# Supplementary Note: Sequential Substitutions in a Nanobody Modelled Against an IS5 Family Transposase

## Starting design and its interface

The target is an IS5 family transposase from Bacteria, an enzyme of the kind that moves DNA segments within genomes; the sequence shown may be a single domain of it. The binder is a nanobody. Every structure and every binding effect described here is computed, not measured, and may be mistaken. Residues are numbered sequentially along each chain as shown.

Target sequence: SVSKRAKSVNVSFKTFTRGEIAHLVIDSTGLKVFGEGEWKVKKHGKERRRIWRKLHLAVDSKTHEIIRADLSLNNVTDSEAFPGLIRQTHRKIRAASADGAYDTRLCHDELRRKKISALIPPRKGAGYWPGEYADRNRAVANQRMTG

Starting design: QVQLVESGGGLVQPGGSLRLSCAASGSDFIYIMSGWYRQAPGKQRELVAHIENNGSTNYADSVKGRFTISRDNAKNTVYLQMNSLKPEDTAVYYCNELHVSPRLRPGIRPEIYESWGQGTQVTVSS

Computed backbone of the complex, before any changes:
């Protein structure tokens, strides 16, 4: 089985597909989990006492398969979790997309290092970055022209 | 669709040890985290320990240094090793797991599934 062959490398995830991923979508969502303290259940549907976490997701846009899911404390930013999602996928990725929260040097550096095409819209009011960010800066210029 | 079965509870003398197990069975859902909770008579259910899919652990102050949570990913089983047991540890112990479906359709939010075991009694009495 896949789990036996991948035990030393990726024991926490099974994937249905193999090989190159044409387009990976990166996103995150808030998740309430039980934290320290009392468990409280209210008669009128109020939730039990919970602590927020983030669930960081990498999804193959063609197959809709979740390729990687990482849990973090709520104070971990989207961009801080991004390199781990890319690295732990262990498959070639042609392109990756994400929303503007991922428009950071950290995310672009990881994608460039891995030779992955970045499809991340610049944030509103984004400035140009000196250095190896020509594709990203072209997107900033295009965004300014179209408004 | 994920079912959890606890085992390992029982009667033990103060200072003794027990190891609780929580075996998960069911579907191809993606494991996110596990926790052990306990509820003594007349008290609210409280967190004892949890372990995340990245291996990170957290413990209630009342059990730090005495209890250890761990997971055998090959067996889909979470353990709670309980050492130096005290009468105040007497409770029904429940395991809990969070999972996410393996596919995320366009326009659909990820579905998070929460599963609970039926509980196993731990009694610490001289």
């Amino acid at each position: 089985s896949v789990s036996k062959r991948a035990k030393s490398v990726n024991v926490s995830f099974k994937t249905f597909t193999r090989g190159e991923i044409a387009h990976l979508v990166i996103d995150s969502t808030g998740l309430k989990v039980f934290g320290e303290g009392e468990w409280k259940v209210k008669k009128h549907g109020k939730e039990r006492r919970r602590i927020w976490r983030k669930l960081h997701l990498a999804v193959d846009s063609k197959t809709h398969e979740i390729i990687r899911a990482d849990l973090s404390l709520n104070n971990v930013t989207d961009s801080e979790a991004f390199p781990g999602l890319i690295r732990q996928t262990h498959r070639k990725i042609r392109a990756a997309s994400a929303d503007g929260a991922y428009d950071t040097r950290l995310c672009h550096d990881e994608l460039r290092r891995k030779k992955i095409s970045a499809l991340i819209p610049p944030r509103k009011g984004a400035g140009y970055w000196p250095g190896e960010y020509a594709d990203r800066n072209r997107a900033v210029a295009n965004q300014r022209m179209t408004g | 669709q994920v079912q959890l079965v606890e085992s390992g509870g029982g009667l033990v003398q103060p200072g003794g040890s027990l190891r609780l197990s929580c075996a998960a069975s069911g579907s191809d859902f993606i494991y996110i985290m596990s926790g052990w909770y306990r509820q003594a008579p007349g008290k609210q259910r409280e967190l004892v320990a949890h372990i995340e899919n990245n291996g990170s652990t957290n413990y209630a102050d009342s059990v730090k240094g005495r209890f250890t949570i761990s997971r055998d990913n090959a067996k889909n089983t979470v353990y709670l090793q309980m050492n130096s047991l005290k009468p105040e540890d007497t409770a029904v112990y429940y395991c809990n797991e969070l999972h996410v479906s393996p596919r995320l359709r366009p326009g659909i939010r990820p579905e998070i599934y929460e599963s609970w075991g039926q509980g196993t009694q731990v009694t610490v009495s001289s």

In the starting model, the nanobody lies across a largely nonpolar face of the target. The strands there supply Leu31, Leu55, Leu57, Val59 and Leu71, and the surrounding loops add Phe16, Val33, Phe34, Trp39, His64 and Ile66. From CDR1 of the binder, Ile30 meets the target's Ile66, Ile32 meets Leu55 and Leu71, and Met33 meets Val33 and Leu71. In CDR2, Glu52 forms a salt bridge with the target's Arg53, and the Asn53 side chain hydrogen-bonds to the backbone of Ala69. The long CDR3 does much of the remaining work. Its residues 102 and 104 pair backbone to backbone with the target's Ile66 and His64, Arg103 reaches Phe16, His64 and the backbone of Thr63, and Val100, Pro110 and Ile112 add nonpolar contacts. Framework residues Tyr37, Arg45, Leu47 and Trp116 touch the region around Phe34 and Trp39.

Each trial below alters the template, meaning the best design so far.

## Trial 1: proline 110 to threonine

The first substitution is proline 110 to threonine, late in CDR3. In the template, Pro110 rests against the target's Thr29 and Leu57. The variant is less likely to bind, by the model, and the starting design remains the template. No dependable pose is available for Thr110, so its contacts cannot be described. One plausible reason is that threonine's hydroxyl makes it more polar than proline, and so a poorer partner for Leu57.

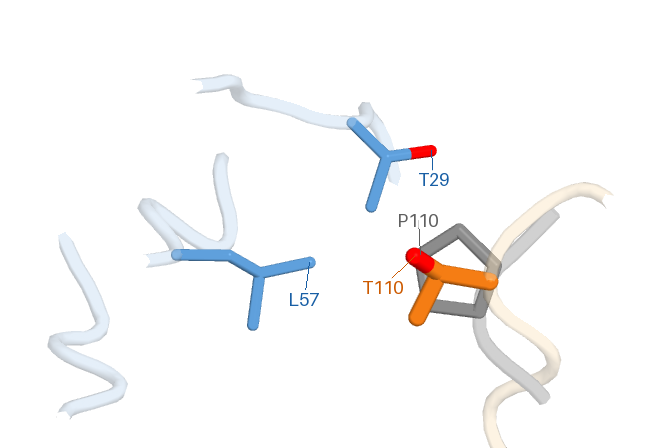
Proline 110 (gray) to threonine (orange), with target residues Thr29 and Leu57 in blue. Here and below, any dashes link polar atoms that lie close in one sampled model; the text goes by what most predictions agree on, which may be fewer bonds.

## Trial 2: asparagine 54 to tyrosine

Here asparagine 54 in CDR2 becomes tyrosine. The asparagine only grazes the target's Leu71 in the template. By the model, this variant is much less likely to bind, and it is set aside. Where Tyr54 would sit is not reliably predicted. Tyrosine is far larger than asparagine, so crowding against the target is a reasonable guess.

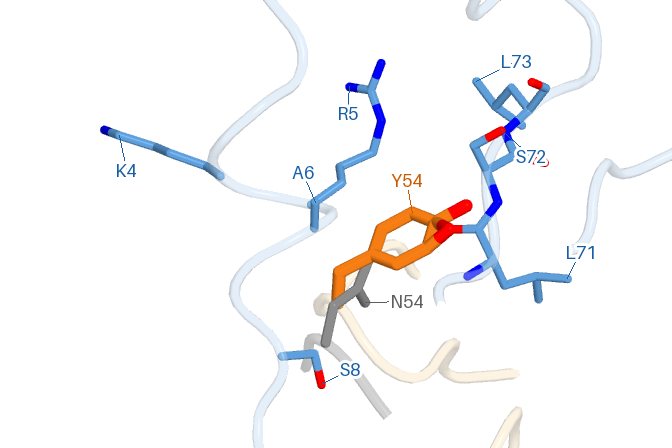
Asparagine 54 to tyrosine, near target residues Leu71, Ser72 and Leu73.

## Trial 3: tyrosine 59 to lysine with proline 102 to leucine

Two substitutions are made together: tyrosine 59 to lysine in CDR2 and proline 102 to leucine in CDR3. Tyr59 has only a marginal contact with the target's Glu36, while Pro102 pairs through its backbone with the backbone of Ile66. The double variant is much less likely to bind, by the model, so the template stands. Neither new residue has a trustworthy position. The loss cannot be assigned to one change or the other, and the contacts do not explain it.

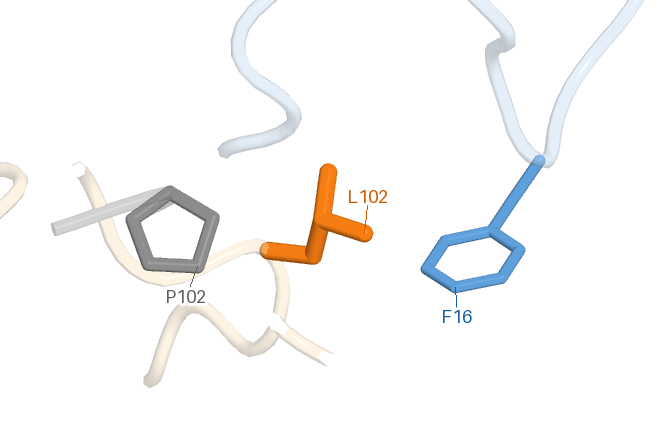
Proline 102 to leucine, near target residue Phe16.

## Trial 4: proline 102 to methionine

Position 102 is now altered alone, from proline to methionine. The template residue is the same Pro102, with its backbone pairing to the target's Ile66. The model rates the variant less likely to bind, and the starting design is still the one to beat. Again no firm pose emerges. Methionine's side chain is longer and bulkier than proline's, and there may be little room for it here.

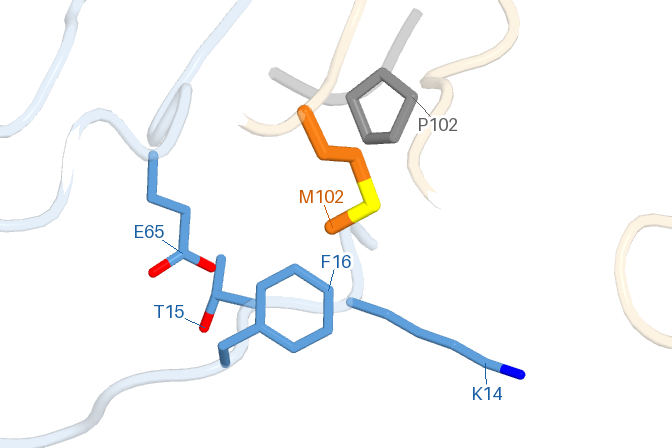
Proline 102 to methionine, near target residues Lys14, Thr15, Phe16 and Glu65.

## Trial 5: glutamate 52 to phenylalanine

Glutamate 52 in CDR2 is replaced by phenylalanine. Glu52 forms the salt bridge with the target's Arg53 and also lies against Leu71. With phenylalanine in place, the design is much less likely to bind, by the model, and the template is unchanged. The placement of Phe52 is uncertain. Whatever it touches, an uncharged ring cannot form a salt bridge with arginine, which probably accounts for much of the drop.

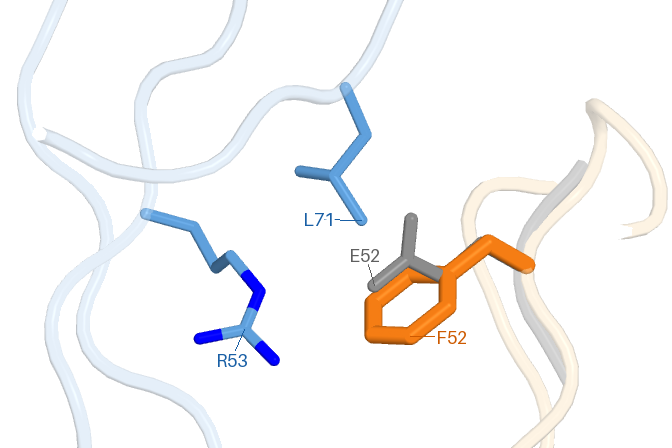
Glutamate 52 to phenylalanine, with the variant laid onto the earlier design's pose beside target residues Arg53 and Leu71.

## Trial 6: arginine 103 to leucine with isoleucine 112 to proline

This trial pairs arginine 103 to leucine with isoleucine 112 to proline, both in CDR3. Arg103 touches the target's Phe16 and His64, and its side chain hydrogen-bonds to the backbone of Thr63; Ile112 sits against Leu31. The pair is much less likely to bind, by the model, and is not carried forward. Neither new side chain is placed with any assurance. Leucine cannot replace arginine's hydrogen bond, which may contribute, but the share owed to each substitution is unknown.

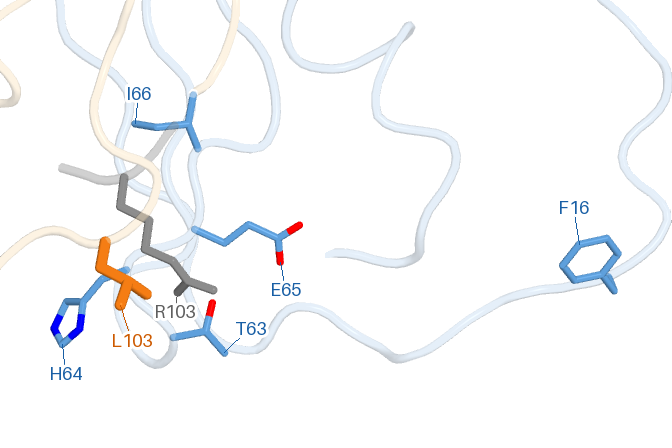
Arginine 103 to leucine, near target residues Phe16, Thr63, His64, Glu65 and Ile66.

## Trial 7: valine 100 to isoleucine

Valine 100 in CDR3 becomes isoleucine, a change of one carbon. The valine contacts the target's Ile66. This variant is more likely to bind, by the model, and becomes the new template. Ile100 keeps Ile66 and adds Leu55. The pose shifts as well: the binder's Asp28 now meets Phe16, while Arg45 leaves Trp39. The likely reason is that the larger nonpolar side chain covers more of an equally nonpolar patch.

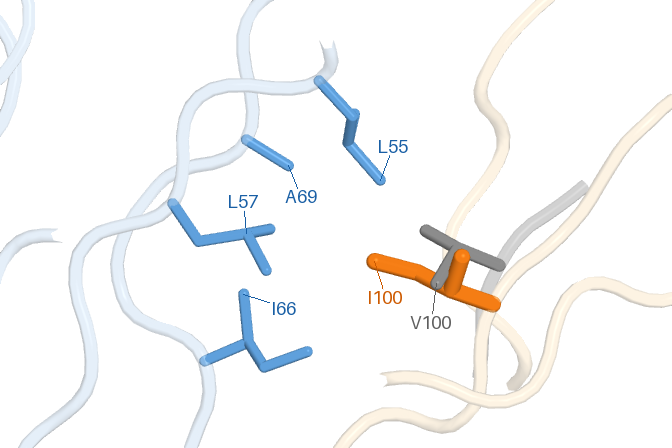
Valine 100 to isoleucine, near target residues Leu55, Leu57, Ile66 and Ala69.

## Trial 8: isoleucine 100 to lysine

The same position is altered again, this time from isoleucine to lysine. In the current template, Ile100 lies against the target's Leu55 and Ile66. Lysine makes the design much less likely to bind, by the model, so isoleucine stays. The model does not settle on a position for Lys100. A positive charge facing leucine and isoleucine is poorly matched, and that mismatch is the probable cause.

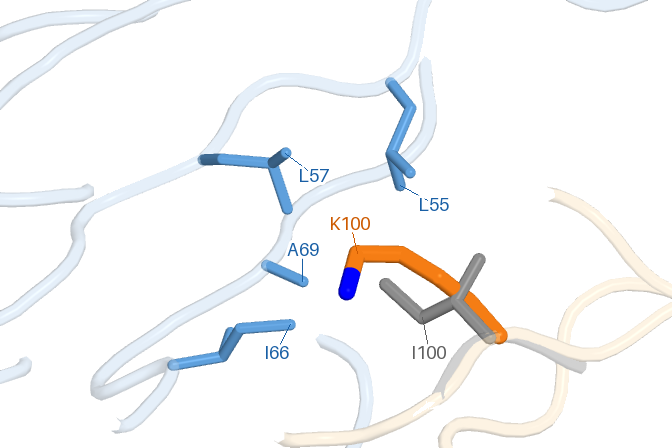
Isoleucine 100 to lysine, near target residues Leu55, Leu57, Ile66 and Ala69.

## Trial 9: asparagine 53 to serine with proline 102 to serine

Two serines are introduced, one replacing asparagine 53 in CDR2 and the other proline 102 in CDR3. The Asn53 side chain hydrogen-bonds to the backbone of the target's Ala69. Pro102 keeps its backbone pairing with Ile66 and, in this template, also touches Phe16. The double variant is much less likely to bind, by the model, and the template holds. Neither serine has a reliable pose. Serine is shorter than asparagine and may not reach Ala69, but the two effects cannot be separated.

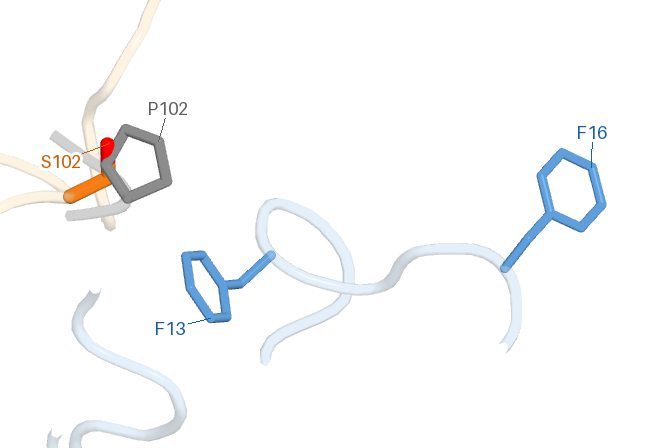
Proline 102 to serine, near target residues Phe13 and Phe16.

## Trial 10: glutamate 97 to serine

Glutamate 97, at the start of CDR3, is changed to serine. It has no lasting contact with the target in the template. The variant is about as likely to bind as before, by the model, and the template is kept. Ser97 makes no lasting contact either, so removing the negative charge appears to matter little here.

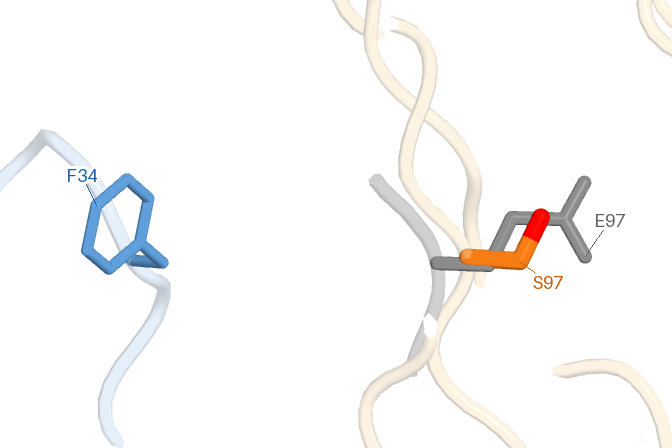
Glutamate 97 to serine, near target residue Phe34.

## Trial 11: glutamate 97 to proline with leucine 104 to glycine

Glutamate 97 becomes proline while leucine 104 becomes glycine. Glu97 is again without a steady partner; Leu104 lies against the target's Val59 and Ile66 and pairs backbone to backbone with His64. By the model, the likelihood of binding is essentially unchanged, and the template stays as it was. Gly104 retains the backbone pairing but loses the side-chain contacts. Elsewhere, the binder's Leu98 gains Val33, while Pro106 leaves His64 and Pro110 leaves Thr29. The surviving backbone bond, which needs no side chain, may help explain why so little changes.

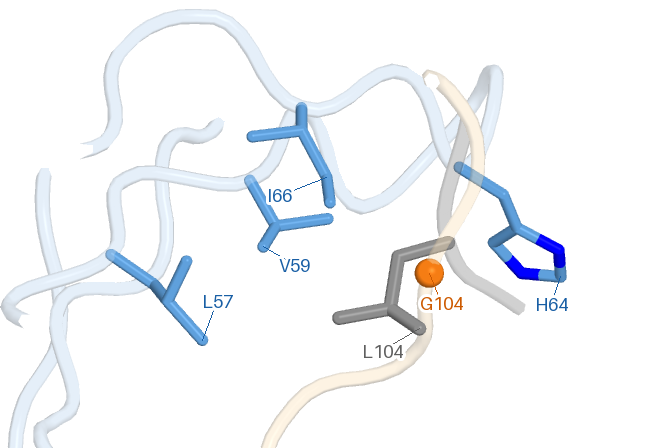
Leucine 104 to glycine, near target residues Leu57, Val59, His64 and Ile66.

## Trial 12: isoleucine 30 to histidine

In CDR1, isoleucine 30 is replaced by histidine. The isoleucine sits against the target's Phe13 and Ile66. The variant is less likely to bind, by the model, and is dropped. His30 makes only fleeting contact with Lys14 and Ile66, and the pose moves. Tyr37 loses its hydrogen bond to the backbone of Phe34, Ile100 loses Leu55, and Pro110 loses Thr29. Histidine is more polar than isoleucine, which probably makes it a weaker partner for this nonpolar spot.

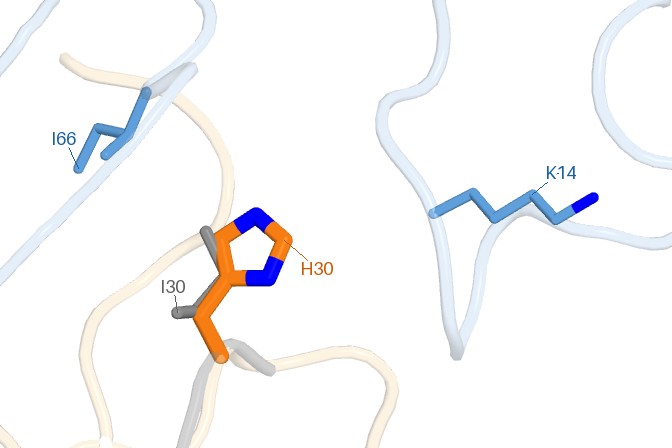
Isoleucine 30 to histidine, with the old binder laid onto the new pose beside target residues Lys14 and Ile66.

## Trial 13: asparagine 53 to leucine

Asparagine 53 in CDR2 now becomes leucine. The template's asparagine side chain hydrogen-bonds to the backbone of the target's Ala69. With leucine, the design is more likely to bind, by the model, and it is adopted as the template. Leu53 gives up the hydrogen bond and rests against Ala69 instead. Nonpolar contact with the alanine seems to repay the lost bond.

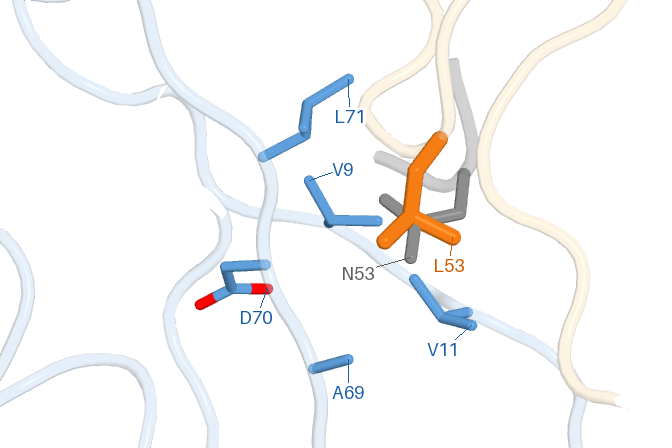
Asparagine 53 to leucine, near target residues Val9, Val11, Ala69, Asp70 and Leu71.

## Trial 14: proline 102 to glycine with isoleucine 112 to valine

Two CDR3 residues are trimmed together: proline 102 to glycine and isoleucine 112 to valine. Pro102 touches the target's Phe16 and pairs through its backbone with Ile66; Ile112 lies against Leu31. The pair is more likely to bind, by the model, and becomes the template. Gly102 keeps the backbone pairing without the Phe16 contact, and Val112 keeps Leu31. The pose shifts, so that Asn54 now lies against Leu71, Leu98 against Val33, and Pro106 against Val25 instead of His64. In exchange, Ile100 leaves Leu55 and Leu104 leaves Val59. Both new residues are smaller, which may let the loop settle differently, but the gain belongs to the pair and cannot be divided.

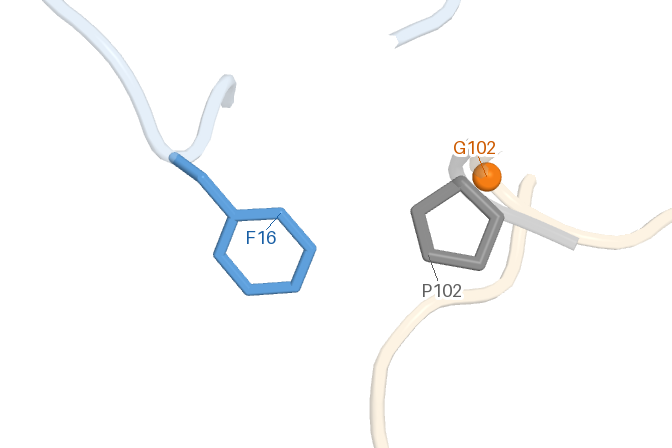
Proline 102 to glycine, near target residue Phe16.

## Trial 15: asparagine 54 to leucine

Asparagine 54, next to the leucine already adopted at 53, is itself changed to leucine. In the present template, its side chain hydrogen-bonds to the backbone of the target's Leu71 and also packs against that residue. The variant is much less likely to bind, by the model, and asparagine is retained. Leu54 still touches Leu71 but cannot form the hydrogen bond. Contacts from Glu52 to Leu71 and from Leu53 to Ala69 disappear too. Leucine is close to asparagine in size, so the loss of polarity is the likelier cause.

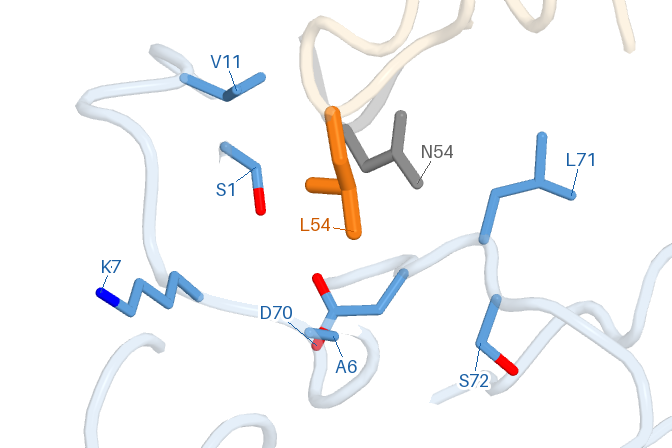
Asparagine 54 to leucine, near target residues Val11, Asp70, Leu71 and Ser72.

## Trial 16: leucine 104 to valine with isoleucine 108 to leucine

Leucine 104 becomes valine and isoleucine 108 becomes leucine. Leu104 pairs through its backbone with the target's His64 and touches Ile66, whereas Ile108 has no settled contact. The result is level with the template, by the model, which therefore remains. Val104 keeps both interactions and adds Val59; Leu108 is as uninvolved as its predecessor. Pro106 regains His64, but Arg109 loses its hydrogen bond to Thr29 and Pro110 loses its contact there. These small gains and losses may roughly cancel.

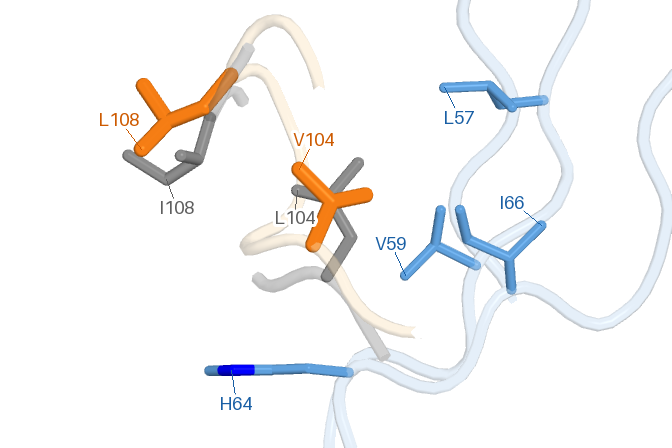
Leucine 104 to valine and isoleucine 108 to leucine, near target residues Leu57, Val59, His64 and Ile66.

## Trial 17: proline 110 to leucine with glutamate 114 to serine

Proline 110 is changed to leucine and glutamate 114 to serine. Pro110 lies against the target's Thr29 and Leu57; Glu114 has no stable contact in this template. Together they leave the design much less likely to bind, by the model, and neither is kept. Leu110 holds on to both of proline's partners, and Ser114 touches nothing consistently. The pose nevertheless moves: Ile100 gains Leu55 and Pro106 gains His64, while Asp28 loses Phe16, Asn54 loses its packing on Leu71, and Leu98 loses Val33. The contacts at the two altered positions do not explain so large a drop, and its source within the pair is unresolved.

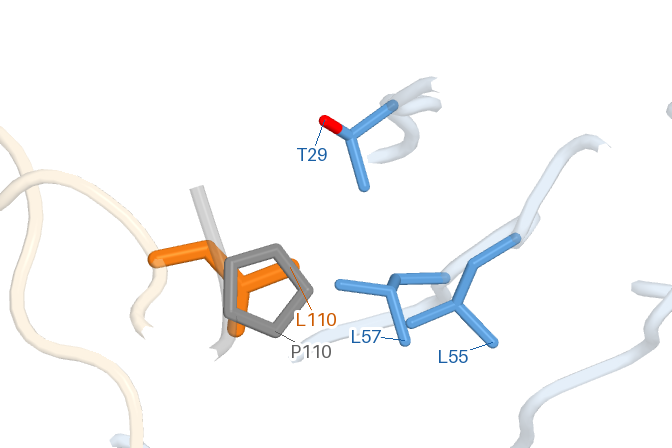
Proline 110 to leucine, near target residues Thr29, Leu55 and Leu57.

## Trial 18: asparagine 58 to glycine with leucine 104 to valine

Asparagine 58 in CDR2 becomes glycine, and leucine 104 again becomes valine. Asn58 has no steady contact with the target; Leu104 has its backbone pairing with His64 and its packing on Ile66. The model sees no real difference in the likelihood of binding, and the template is unchanged. Gly58 remains without contact, and Val104 once more adds Val59. Leu47 gains Phe34 and Pro106 gains His64, while Pro110 loses Thr29. Leucine and valine are both nonpolar, which may be why the exchange matters so little.

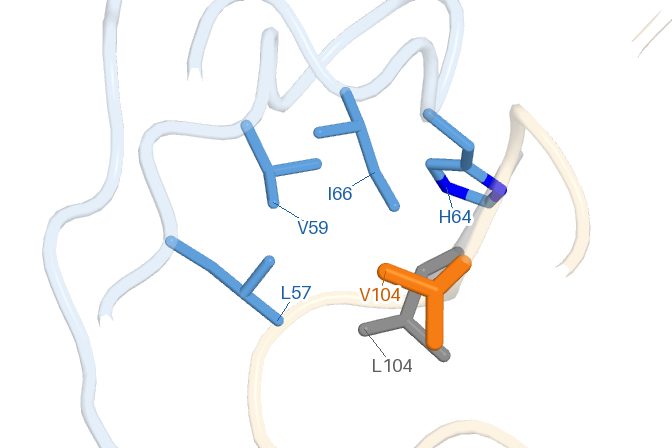
Leucine 104 to valine, near target residues Leu57, Val59, His64 and Ile66.

## Final design

The best design is the template set in trial 14. It differs from the start by leucine at 53, isoleucine at 100, glycine at 102 and valine at 112, and is much more likely to bind than the starting design, by the model.

Final design: QVQLVESGGGLVQPGGSLRLSCAASGSDFIYIMSGWYRQAPGKQRELVAHIELNGSTNYADSVKGRFTISRDNAKNTVYLQMNSLKPEDTAVYYCNELHISGRLRPGIRPEVYESWGQGTQVTVSS

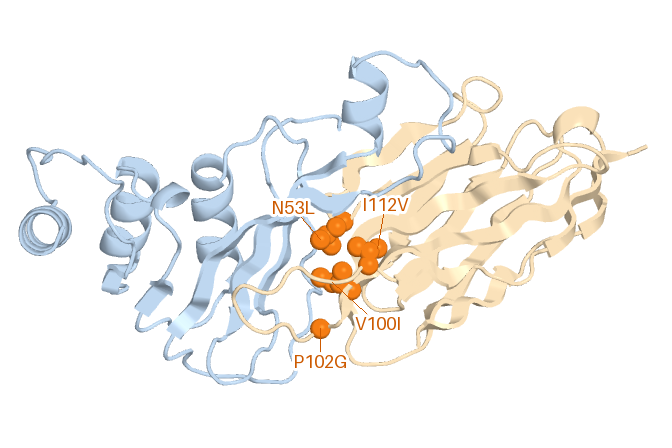
The whole final complex, with the target in pale blue, the binder in pale orange, and the side chains that differ from the start as orange spheres.

## What this target wants from a binder

The predictions favor nonpolar side chains over the target's nonpolar face. At position 100, isoleucine is preferred to valine, and lysine is strongly disfavored. Position 30 favors isoleucine over histidine. At 53, leucine against Ala69 is expected to do better than asparagine; serine there was tried only alongside another change. Valine at 112 suits Leu31, though its benefit is known only in combination with glycine 102.

Polar groups are favored where they have a definite partner. Glutamate 52 answers the target's Arg53, and phenylalanine is a poor exchange for it. Asparagine 54 bonds to the backbone of Leu71 in the final model, and both tyrosine and leucine are heavily penalized there. Arginine 103 bonds to the backbone of Thr63 and is probably worth keeping, although its replacement was tested only in a pair.

In CDR3, the backbone pairings of residues 102 and 104 with Ile66 and His64 persist into the final model. Position 102 seems to prefer little bulk: methionine alone is unfavorable, and glycine belongs to a favorable pair. Leucine and serine appear there only in unfavorable pairs, so they settle less. Proline 110 is best retained, since threonine alone does worse and leucine fails in company with another change. Position 104 tolerates valine, and even glycine, in the combinations tried, and position 97, which lacks a steady contact, accepts serine.

The main things to avoid, on these predictions, are charge against the nonpolar patch, bulk at 54 or 102, and the loss of a polar side chain that already has a partner on the target.